Antibody Fv designs against a GIY-YIG domain-containing protein

The target is the GIY-YIG domain-containing protein from Candidatus Pacearchaeota.

Target sequence: MAWGRKKSGSVYFLRSTRANGAKQTYTGSTTRSVSTRLGEHKKSIGTKKSWVGRGTGVRLIGSFPSKNPRKAEATIKMRRRERFGY

Starting antibody Fv, heavy and light chains, each numbered straight through from its own first residue: VH: EVQLVESGGGLVQPGGSLRLSCAASGFTFSSYVMNWVRQAPGKGLEWVSYISSDGSTIYYADSVKGRFTISRDNAKNSLYLQMNSLRAEDTAVYYCARNPETGGDYDTFFYFEYWGQGTLVTVSS VL: DIVMTQSPLSLPVTPGEPASISCRSSQSLVTDLGINLLDWYLQKPGQSPQLLIYLEFLEFSGVPDRFSGSGSGTDFTLKISRVEAEDVGVYYCMQSMSPPTFGQGTRLEIK

Backbone model:
């Protein structure tokens, strides 16, 4: 936890191809570059160690900057669950 | 420091032409979508045109389509608007405006982070 | 085109008091990502517009905490918890679900 300072970063969205071929959205945040984080997700494909890793492919579908990326991610996820149930 | 400076505005007769420029500094210009937005005197804001970071995707508002041409020169950090067949209703302050840096196959996040000071175009006989 | 309608069009406010500006869209602005494509700009007297709030609720860099955004699908609100003299100007909402369109503006004035 950052004591007294929040780090700027980005919220990003991935489209994951699941093992059964279905497409699903992953929402994440990072204080590093989105390209770095995307590379980590791509390297995880097939490892079964993460939700993205249990899929067969992933691509970035969008990102935006935020001065508090973890809070922004959490808020978006909460509003999506309230509106859509997932 | 992000800076956007428009130039090329002036007085022109209906049917005339003008070319606006926007000089950018303080950021990697070639990484950003750029826009023109205008404001008629005493009126609200109207989006005019959009150009992708590499120049491959271009959109125009219906009110200017066929008359205006947006372009960019990434080597010169410059955005342009060629305005032909000008009409009285084109009278406005013209702003260049920068979108956020976004990535991916899908450009869904479109808002204007930084704006220039504007350049006035007056179309009058 | 998506029509953006603001109210009130003129908003006189006593310094230190809260202010609230409404923006309504003719179509839903929510995406399948759960994000509302609605932004707020302020144009201070004699200046170009500046971004205040993006994607419905996110405060842009350097924007004071007294500004906040909220809303749902078609109804959106900008709030200023305590108006200061520097907040005078015209506030615009904008949608980007389709080619961008702006509301007509709300002029905030100190009375």
């Amino acid at each position: 936890m950052a004591w007294g300072r929040k780090k700027s970063g980005s919220v990003y969205f991935l489209r994951s191809t699941r093992a059964n071929g279905a497409k699903q959205t992953y929402t994440g945040s990072t204080t590093r570059s989105v390209s770095t984080r995307l590379g980590e997700h791509k390297k995880s494909i097939g490892t079964k160690k993460s939700w993205v890793g249990r899929g067969t492919g992933v691509r970035l579908i969008g990102s935006f900057p935020s001065k508090n990326p973890r809070k922004a991610e959490a808020t978006i996820k909460m509003r999506r669950r309230e509106r859509f149930g997932y | 420091e992000v800076q956007l400076v428009e130039s090329g505005g002036g007085l022109v007769q209906p049917g005339g032409s003008l070319r606006l420029s926007c000089a950018a500094s303080g950021f990697t210009f070639s990484s950003y979508v750029m826009n023109w937005v205008r404001q008629a005197p005493g009126k609200g804001l109207e989006w005019v045109s959009y150009i992708s970071s590499d120049g491959s995707t271009i959109y125009y508002a219906d009110s200017v389509k066929g008359r205006f041409t947006i372009s960019r020169d990434n080597a010169k950090n410059s955005l342009y608007l060629q305005m032909n067949s000008l009409r009285a209703e084109d009278t406005a302050v013209y702003y260049c405006a920068r979108n956020p840096e976004t990535g991916g196959d899908y450009d869904t996040f479109f808002y204007f982070e930084y704006w220039g000071q504007g350049t006035l175009v007056t179309v009058s006989s | 085109d998506i029509v953006m309608t603001q109210s009130p069009l003129s908003l006189p406010v006593t310094p230190g008091e809260p202010a609230s500006i409404s923006c309504r869209s003719s179509q839903s602005l929510v995406t399948d990502l759960g994000i509302n494509l609605l932004d707020w700009y302020l144009q201070k007297p004699g200046q170009s517009p500046q971004l205040l709030i993006y994607l419905e609720f996110l405060e842009f860099s350097g924007v004071p905490d007294r500004f906040s955004g909220s809303g749902s699908g078609t109804d959106f609100t900008l709030k200023i918890s305590r108006v200061e003299a520097e907040d005078v100007g015209v506030y615009y909402c904008m949608q980007s679900m389709s080619p961008p369109t702006f509301g007509q503006g709300t002029r905030l004035e100190i009375k």

Every verdict on binding here rests on a computed score of a modelled interface, and the structures are predictions too; nothing has been measured.

The first mutant is light Val30Gln + light Glu56Trp, made on the starting design, which serves as the first parent sequence. Val30, in CDR-L1, packs against target Arg83, and Glu56, in CDR-L2, forms a salt bridge with target Arg79. Scoring light Val30Gln + light Glu56Trp suggests far poorer binding to the target, so the parent sequence stays. The model cannot place this mutant reliably, so there are no new contacts to read. A likely factor is that Trp56 has no charge to pair with Arg79, though Val30Gln may contribute.

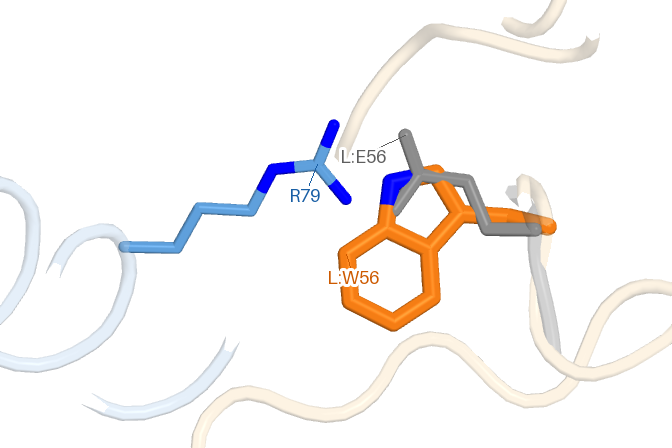
Light Glu56Trp laid onto the earlier design's pose, near target Arg79, with the old side chain in gray, the new one in orange and the target in blue. These views use one predicted model apiece and draw its polar contacts as dashes; the text goes by what most predictions agree on, which may be fewer bonds.

The next mutant is light Glu56Arg + light Phe57Ala. In the parent sequence, Glu56 pairs with target Arg79, while its neighbor Phe57 lies over target Thr75, Ile76 and Arg79. Under light Glu56Arg + light Phe57Ala, predicted affinity for the target goes down, and by a large margin. The parent sequence is kept. Again the modelled position is too uncertain to give contacts. Arg56 probably repels Arg79, since both are positively charged; how much the lost Phe57 ring matters cannot be separated out.

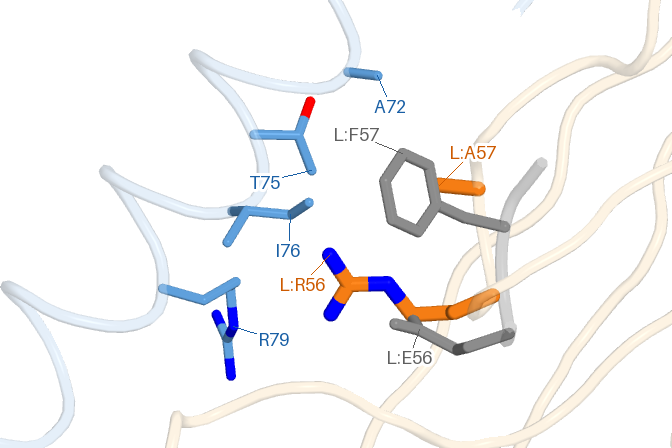
Light Glu56Arg and Phe57Ala beside target Ala72, Thr75, Ile76 and Arg79.

Three replacements come next: heavy Gly103His + heavy Tyr106Trp + light Thr31Leu. In CDR-H3, Gly103 only grazes the target strand from Leu60 to Ser63, and Tyr106 has no lasting contact. Thr31, in CDR-L1, lightly touches target Phe84. The triple mutation compromises affinity for the target, according to the prediction, and the parent sequence stands. No dependable placement comes out of the model, so the contacts do not explain the drop, and any of the three replacements could be behind it.

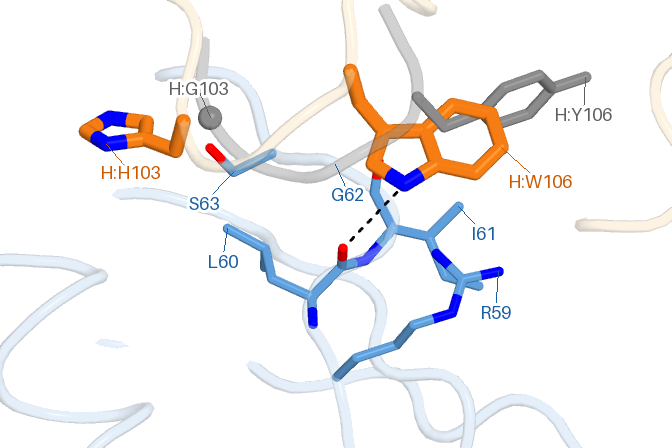
Heavy Gly103His and Tyr106Trp near target Arg59, Leu60, Ile61, Gly62 and Ser63.

The mutant heavy Asp107Phe + light Met97His changes two residues, one in CDR-H3 and one in CDR-L3, that have no steady contact with the target in the parent sequence. Set against the target, it is predicted to be an improvement on the running best, and it becomes the new parent sequence. Phe107 now shares a backbone-to-backbone hydrogen bond with target Ile61, as does heavy Tyr106, and heavy Gly103 forms one with target Ser63. The backbone of light Gly71 also bonds to target Arg83. His97 still has no steady contact. The gain may come from CDR-H3 lying more closely along the target strand, but the two replacements are not tested apart.

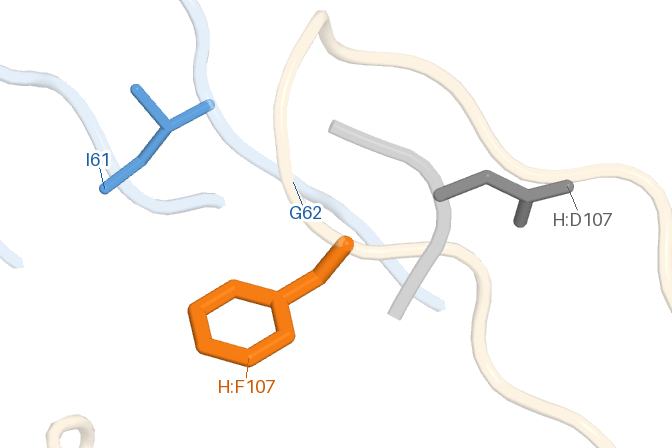
Heavy Asp107Phe beside target Ile61 and Gly62.

Light Leu33Trp + light Leu55Trp puts two large aromatic residues into the light chain. Leu33, in CDR-L1, packs on target Phe13, and its backbone hydrogen-bonds to target Arg80; Leu55, in CDR-L2, packs on target Phe64. Binding is evaluated computationally for this pair, which hurts it badly in the prediction. The parent sequence is unchanged. The mutant has no trustworthy modelled pose. Trp is much bulkier than Leu, so crowding at one or both sites is a reasonable guess.

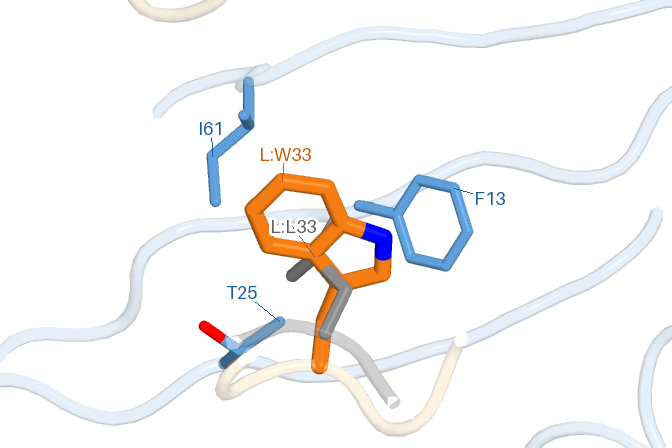
Light Leu33Trp near target Phe13, Thr25 and Ile61.

The next mutant is heavy Gly103Glu + heavy Phe109Gly + light Phe57Ser. The backbone of Gly103 hydrogen-bonds with target Ser63. Phe109, also in CDR-H3, covers target Phe13, Gly62, Ser63 and Phe64, and light Phe57 packs on target Thr75, Ile76 and Arg79. The predicted affinity change is a steep decline from the running best, and the parent sequence is retained. The model offers no reliable contacts for the mutant. Losing the Phe109 ring probably strips away a good deal of apolar contact, but Glu103 and Ser57 may also do harm.

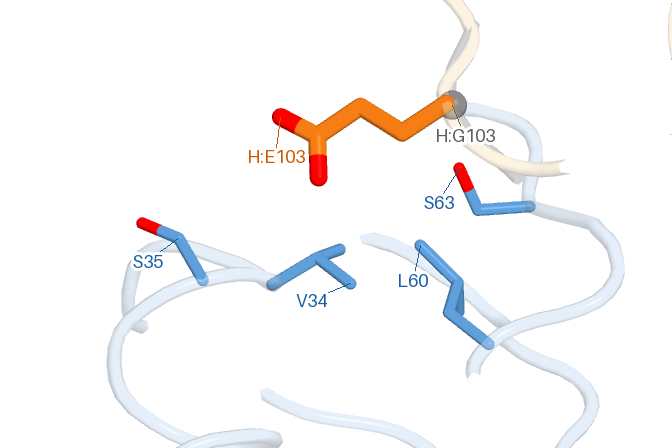
Heavy Gly103Glu near target Val34, Ser35, Leu60 and Ser63.

Heavy Glu101Leu + light Leu33Tyr + light Ser96Thr follows. Heavy Glu101 skims target Pro65, light Leu33 packs on target Phe13 and bonds through its backbone to Arg80, and light Ser96 has no steady contact. Scoring this triple mutant suggests poorer binding to the target, so the parent sequence remains. Leu101 still only skims Pro65, and Thr96 is as remote as Ser96. Tyr33 packs on target Phe13, Thr25 and Ile61, while heavy Tyr106 and Phe107 lose their backbone bonds with Ile61. The larger Tyr33 may be crowding the heavy-chain loop away from that residue.

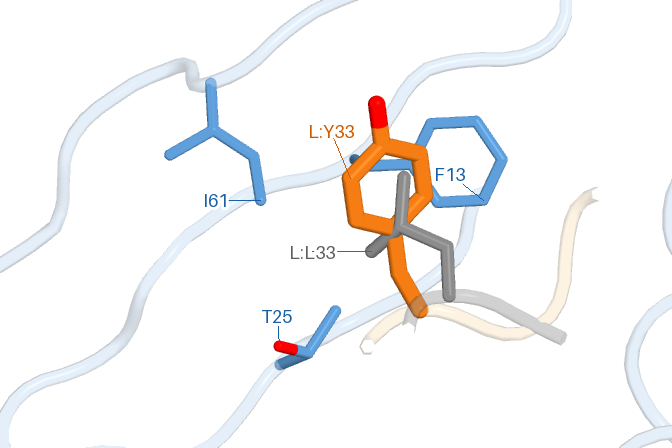
Light Leu33Tyr with target Phe13, Thr25 and Ile61.

The mutant light Leu33Tyr + light Asn36Ser brings the same Tyr together with a smaller polar residue in CDR-L1. Asn36 makes only slight contact with target Arg83; Leu33 sits on Phe13 as before. Under light Leu33Tyr + light Asn36Ser, predicted affinity for the target goes down, and the parent sequence is kept. Tyr33 again reaches Phe13, Thr25 and Ile61, and Ser36 touches Arg83 no more than Asn did. Light Asp32 gains a salt bridge with target Arg15, but heavy Gly103, Asp105 and Tyr106 lose their backbone bonds with Ser63, Leu60 and Ile61. Crowding by Tyr33 would fit here too, though Asn36Ser is not ruled out.

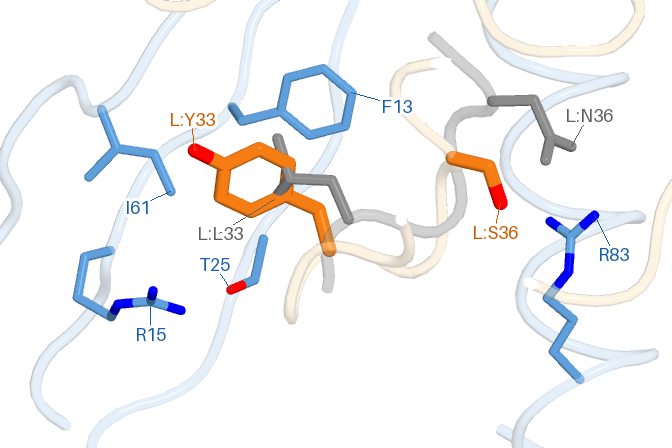
Light Leu33Tyr and Asn36Ser near target Phe13, Arg15, Thr25, Ile61 and Arg83.

Heavy Phe107Asp + light Asn36Ser returns position 107 to its starting residue. In the parent sequence, Phe107 holds its backbone bond with target Ile61, and Asn36 just reaches Arg83. The paired mutation compromises affinity for the target in the prediction, and Phe107 stays in the parent sequence. Asp107 has no steady target contact, and the backbone bonds of heavy Asp105 and Tyr106 disappear as well. Ser36 now hydrogen-bonds to Arg83, and light Asp32 pairs with Arg15. These polar gains apparently do not make up for the weaker hold of CDR-H3.

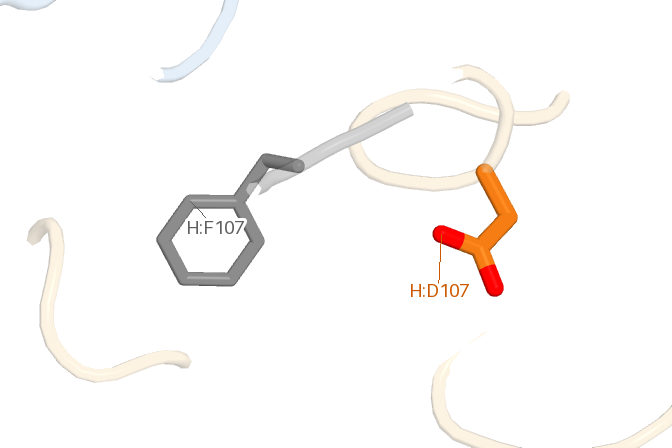
Heavy Phe107Asp, with the old binder laid onto the new pose and no target residue close enough to be drawn.

Next is heavy Tyr111Met + light Thr31Ser. Tyr111, late in CDR-H3, lightly touches target Phe64 and Pro65, and Thr31 has a similarly thin contact with Phe84. Against the target, this mutant is predicted to be a regression from the running best, and the parent sequence carries on. Met111 keeps only the touch on Phe64, and Ser31 still grazes Phe84. Light Val30 now packs on Arg83 and light Leu33 on Ile61, but heavy Gly103 and Asp105 lose their backbone bonds with Ser63 and Leu60. Those losses may account for the drop; which replacement causes them is unclear.

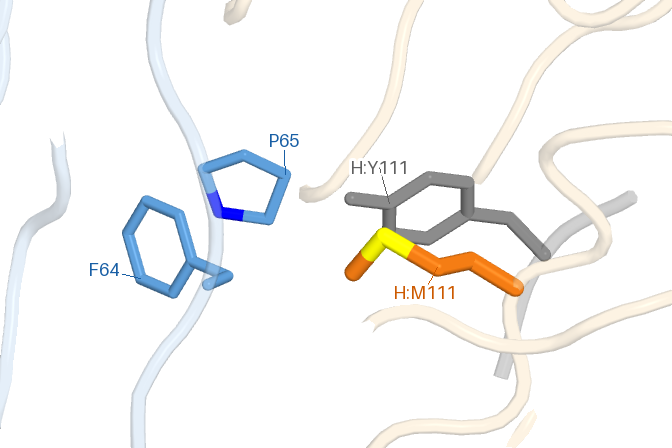
Heavy Tyr111Met near target Phe64 and Pro65.

Heavy Asp105Arg + light Ile35Asp moves charge in both chains. Asp105 shares a backbone bond with target Leu60, and Ile35, in CDR-L1, packs on target Phe13 and Ile76. Binding is evaluated for the pair by prediction, and the replacements hurt it severely. The parent sequence is unchanged, and the mutant's pose is too doubtful to interpret. Asp35 likely suits its apolar neighbors poorly, and Arg105 adds positive charge facing a target already rich in Arg and Lys. Either could be enough.

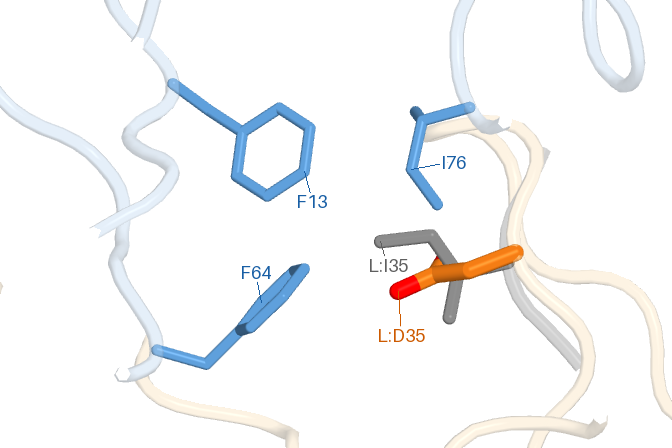
Light Ile35Asp near target Phe13, Phe64 and Ile76.

The mutant heavy Gly104Trp + heavy Phe107Trp enlarges two CDR-H3 residues. Gly104 brushes target Leu60, Ile61 and Gly62, and Phe107 holds its backbone bond with Ile61. The predicted affinity change is a decline from the running best, so neither replacement is carried forward. Trp104 has no steady contact, and Trp107 only grazes Ile61, Gly62 and Ser63. Heavy Pro100 also comes off Pro65, and Gly103 loses its backbone bonds with Ser63. The added bulk may push the loop out of place.

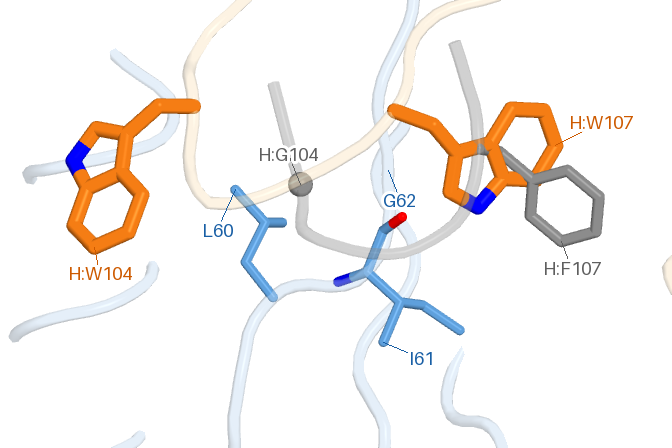
Heavy Gly104Trp and Phe107Trp near target Leu60, Ile61 and Gly62.

Light Leu33Ile + light Phe57Gly is next. Leu33 packs on target Phe13 and bonds through its backbone to Arg80, while Phe57 covers Thr75, Ile76 and Arg79. Scoring the pair suggests better binding to the target, and both replacements enter the parent sequence. Ile33 packs on Phe13 and Thr25, and Gly57 just brushes Arg79. Nearby, light Leu58 now packs on Thr75, and the backbone of light Gly69 bonds to Arg79, while light Val30 loses Phe84 and light Glu59 loses its salt bridge with Lys67. Ile33 probably helps by staying apolar without aromatic bulk, but the share owed to Gly57 is unknown.

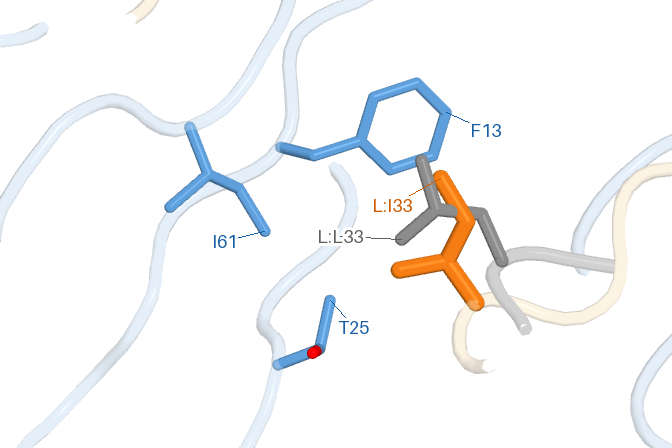
Light Leu33Ile near target Phe13, Thr25 and Ile61.

Now comes heavy Gly103Ile + heavy Tyr111Ser + light Ser96Thr. Gly103 touches target Ser63 through its backbone, Tyr111 lightly meets Phe64 and Pro65, and Ser96 has no steady contact. Under this triple mutant, predicted affinity for the target goes up, and all three replacements are carried forward. Ile103 packs on Val34 and Leu60 and keeps a backbone bond with Ser63. Heavy Thr102 now packs on Phe64, and heavy Phe107 trades Ile61 for Phe13 and Phe64, although heavy Phe109 leaves Phe13. Ser111 and Thr96 make no steady contact. The apolar match between Ile103 and its new neighbors is the likeliest source of the gain, though it is not isolated.

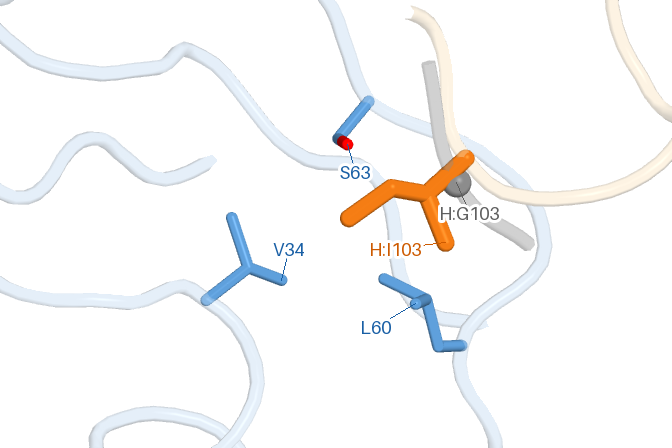
Heavy Gly103Ile near target Val34, Leu60 and Ser63.

Heavy Gly104Leu + light Asp32Trp is built on that sequence. Gly104 grazes target Ile61 and Gly62, and Asp32, in CDR-L1, holds a salt bridge with target Arg15. The pair strongly compromises affinity for the target in the prediction, and the parent sequence stays. The whole pose shifts. Leu104 finds no steady contact, and Trp32 packs on Ile61 in place of the salt bridge. Heavy Asp105 pairs with Arg59, but heavy Ile103 loses its bond with Ser63 and heavy Phe107 comes away from Phe13 and Phe64. Losing the charge pair with Arg15 probably matters, with Gly104Leu a possible partner in the damage.

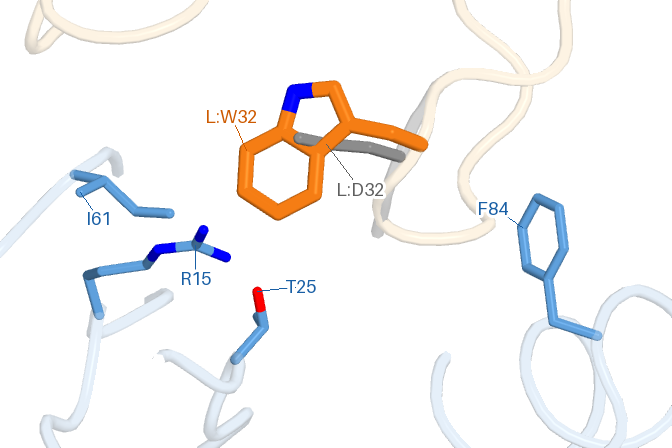
Light Asp32Trp near target Arg15, Thr25, Ile61 and Phe84.

The best design overall is therefore the mutant that brings in heavy Gly103Ile, heavy Tyr111Ser and light Ser96Thr, on top of heavy Asp107Phe and light Met97His, Leu33Ile and Phe57Gly. It is predicted to bind far better than the starting design.

Final sequence: VH: EVQLVESGGGLVQPGGSLRLSCAASGFTFSSYVMNWVRQAPGKGLEWVSYISSDGSTIYYADSVKGRFTISRDNAKNSLYLQMNSLRAEDTAVYYCARNPETIGDYFTFFSFEYWGQGTLVTVSS VL: DIVMTQSPLSLPVTPGEPASISCRSSQSLVTDIGINLLDWYLQKPGQSPQLLIYLEGLEFSGVPDRFSGSGSGTDFTLKISRVEAEDVGVYYCMQTHSPPTFGQGTRLEIK

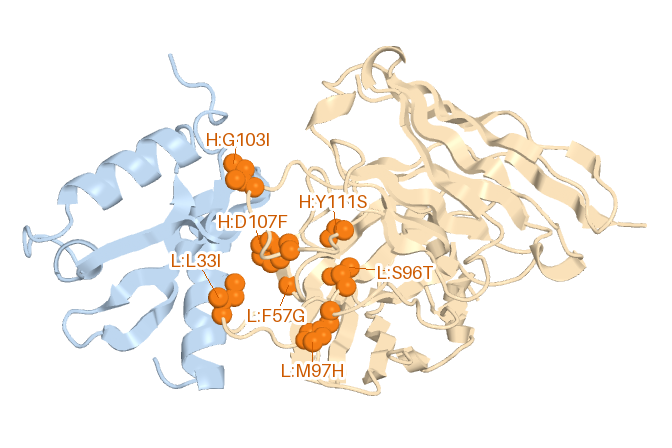
The whole final complex, with the target in pale blue, the binder in pale orange and the side chains that differ from the start as orange spheres.

The predictions favor a binder that joins an apolar center to acidic contacts around it. In the heavy chain, position 103 does best with a branched aliphatic residue against Val34 and Leu60; His and Glu there both appear in losing mutants. Position 107 favors Phe, as Asp and Trp each come with a loss. Position 104 is best left as Gly, since Trp and Leu both fare badly, though always alongside another replacement.

In the light chain, position 33 wants a compact aliphatic residue near Phe13 and Thr25, not Tyr or Trp. Ile35 and Leu55 are best kept apolar, on more limited evidence. Asp32 and Glu56 should stay acidic, facing Arg15 and the Arg79 and Arg83 pair, and Glu59 adds a salt bridge with Lys71 in the final model. Phe57 looks dispensable: Ala and Ser appear in losing mutants, but Gly appears in a winning one. What to avoid is positive charge facing the target's Arg and Lys residues, acid among its apolar ones, and bulky aromatics where a small residue already fits. Because every mutant combines replacements, these remain leanings and not proofs.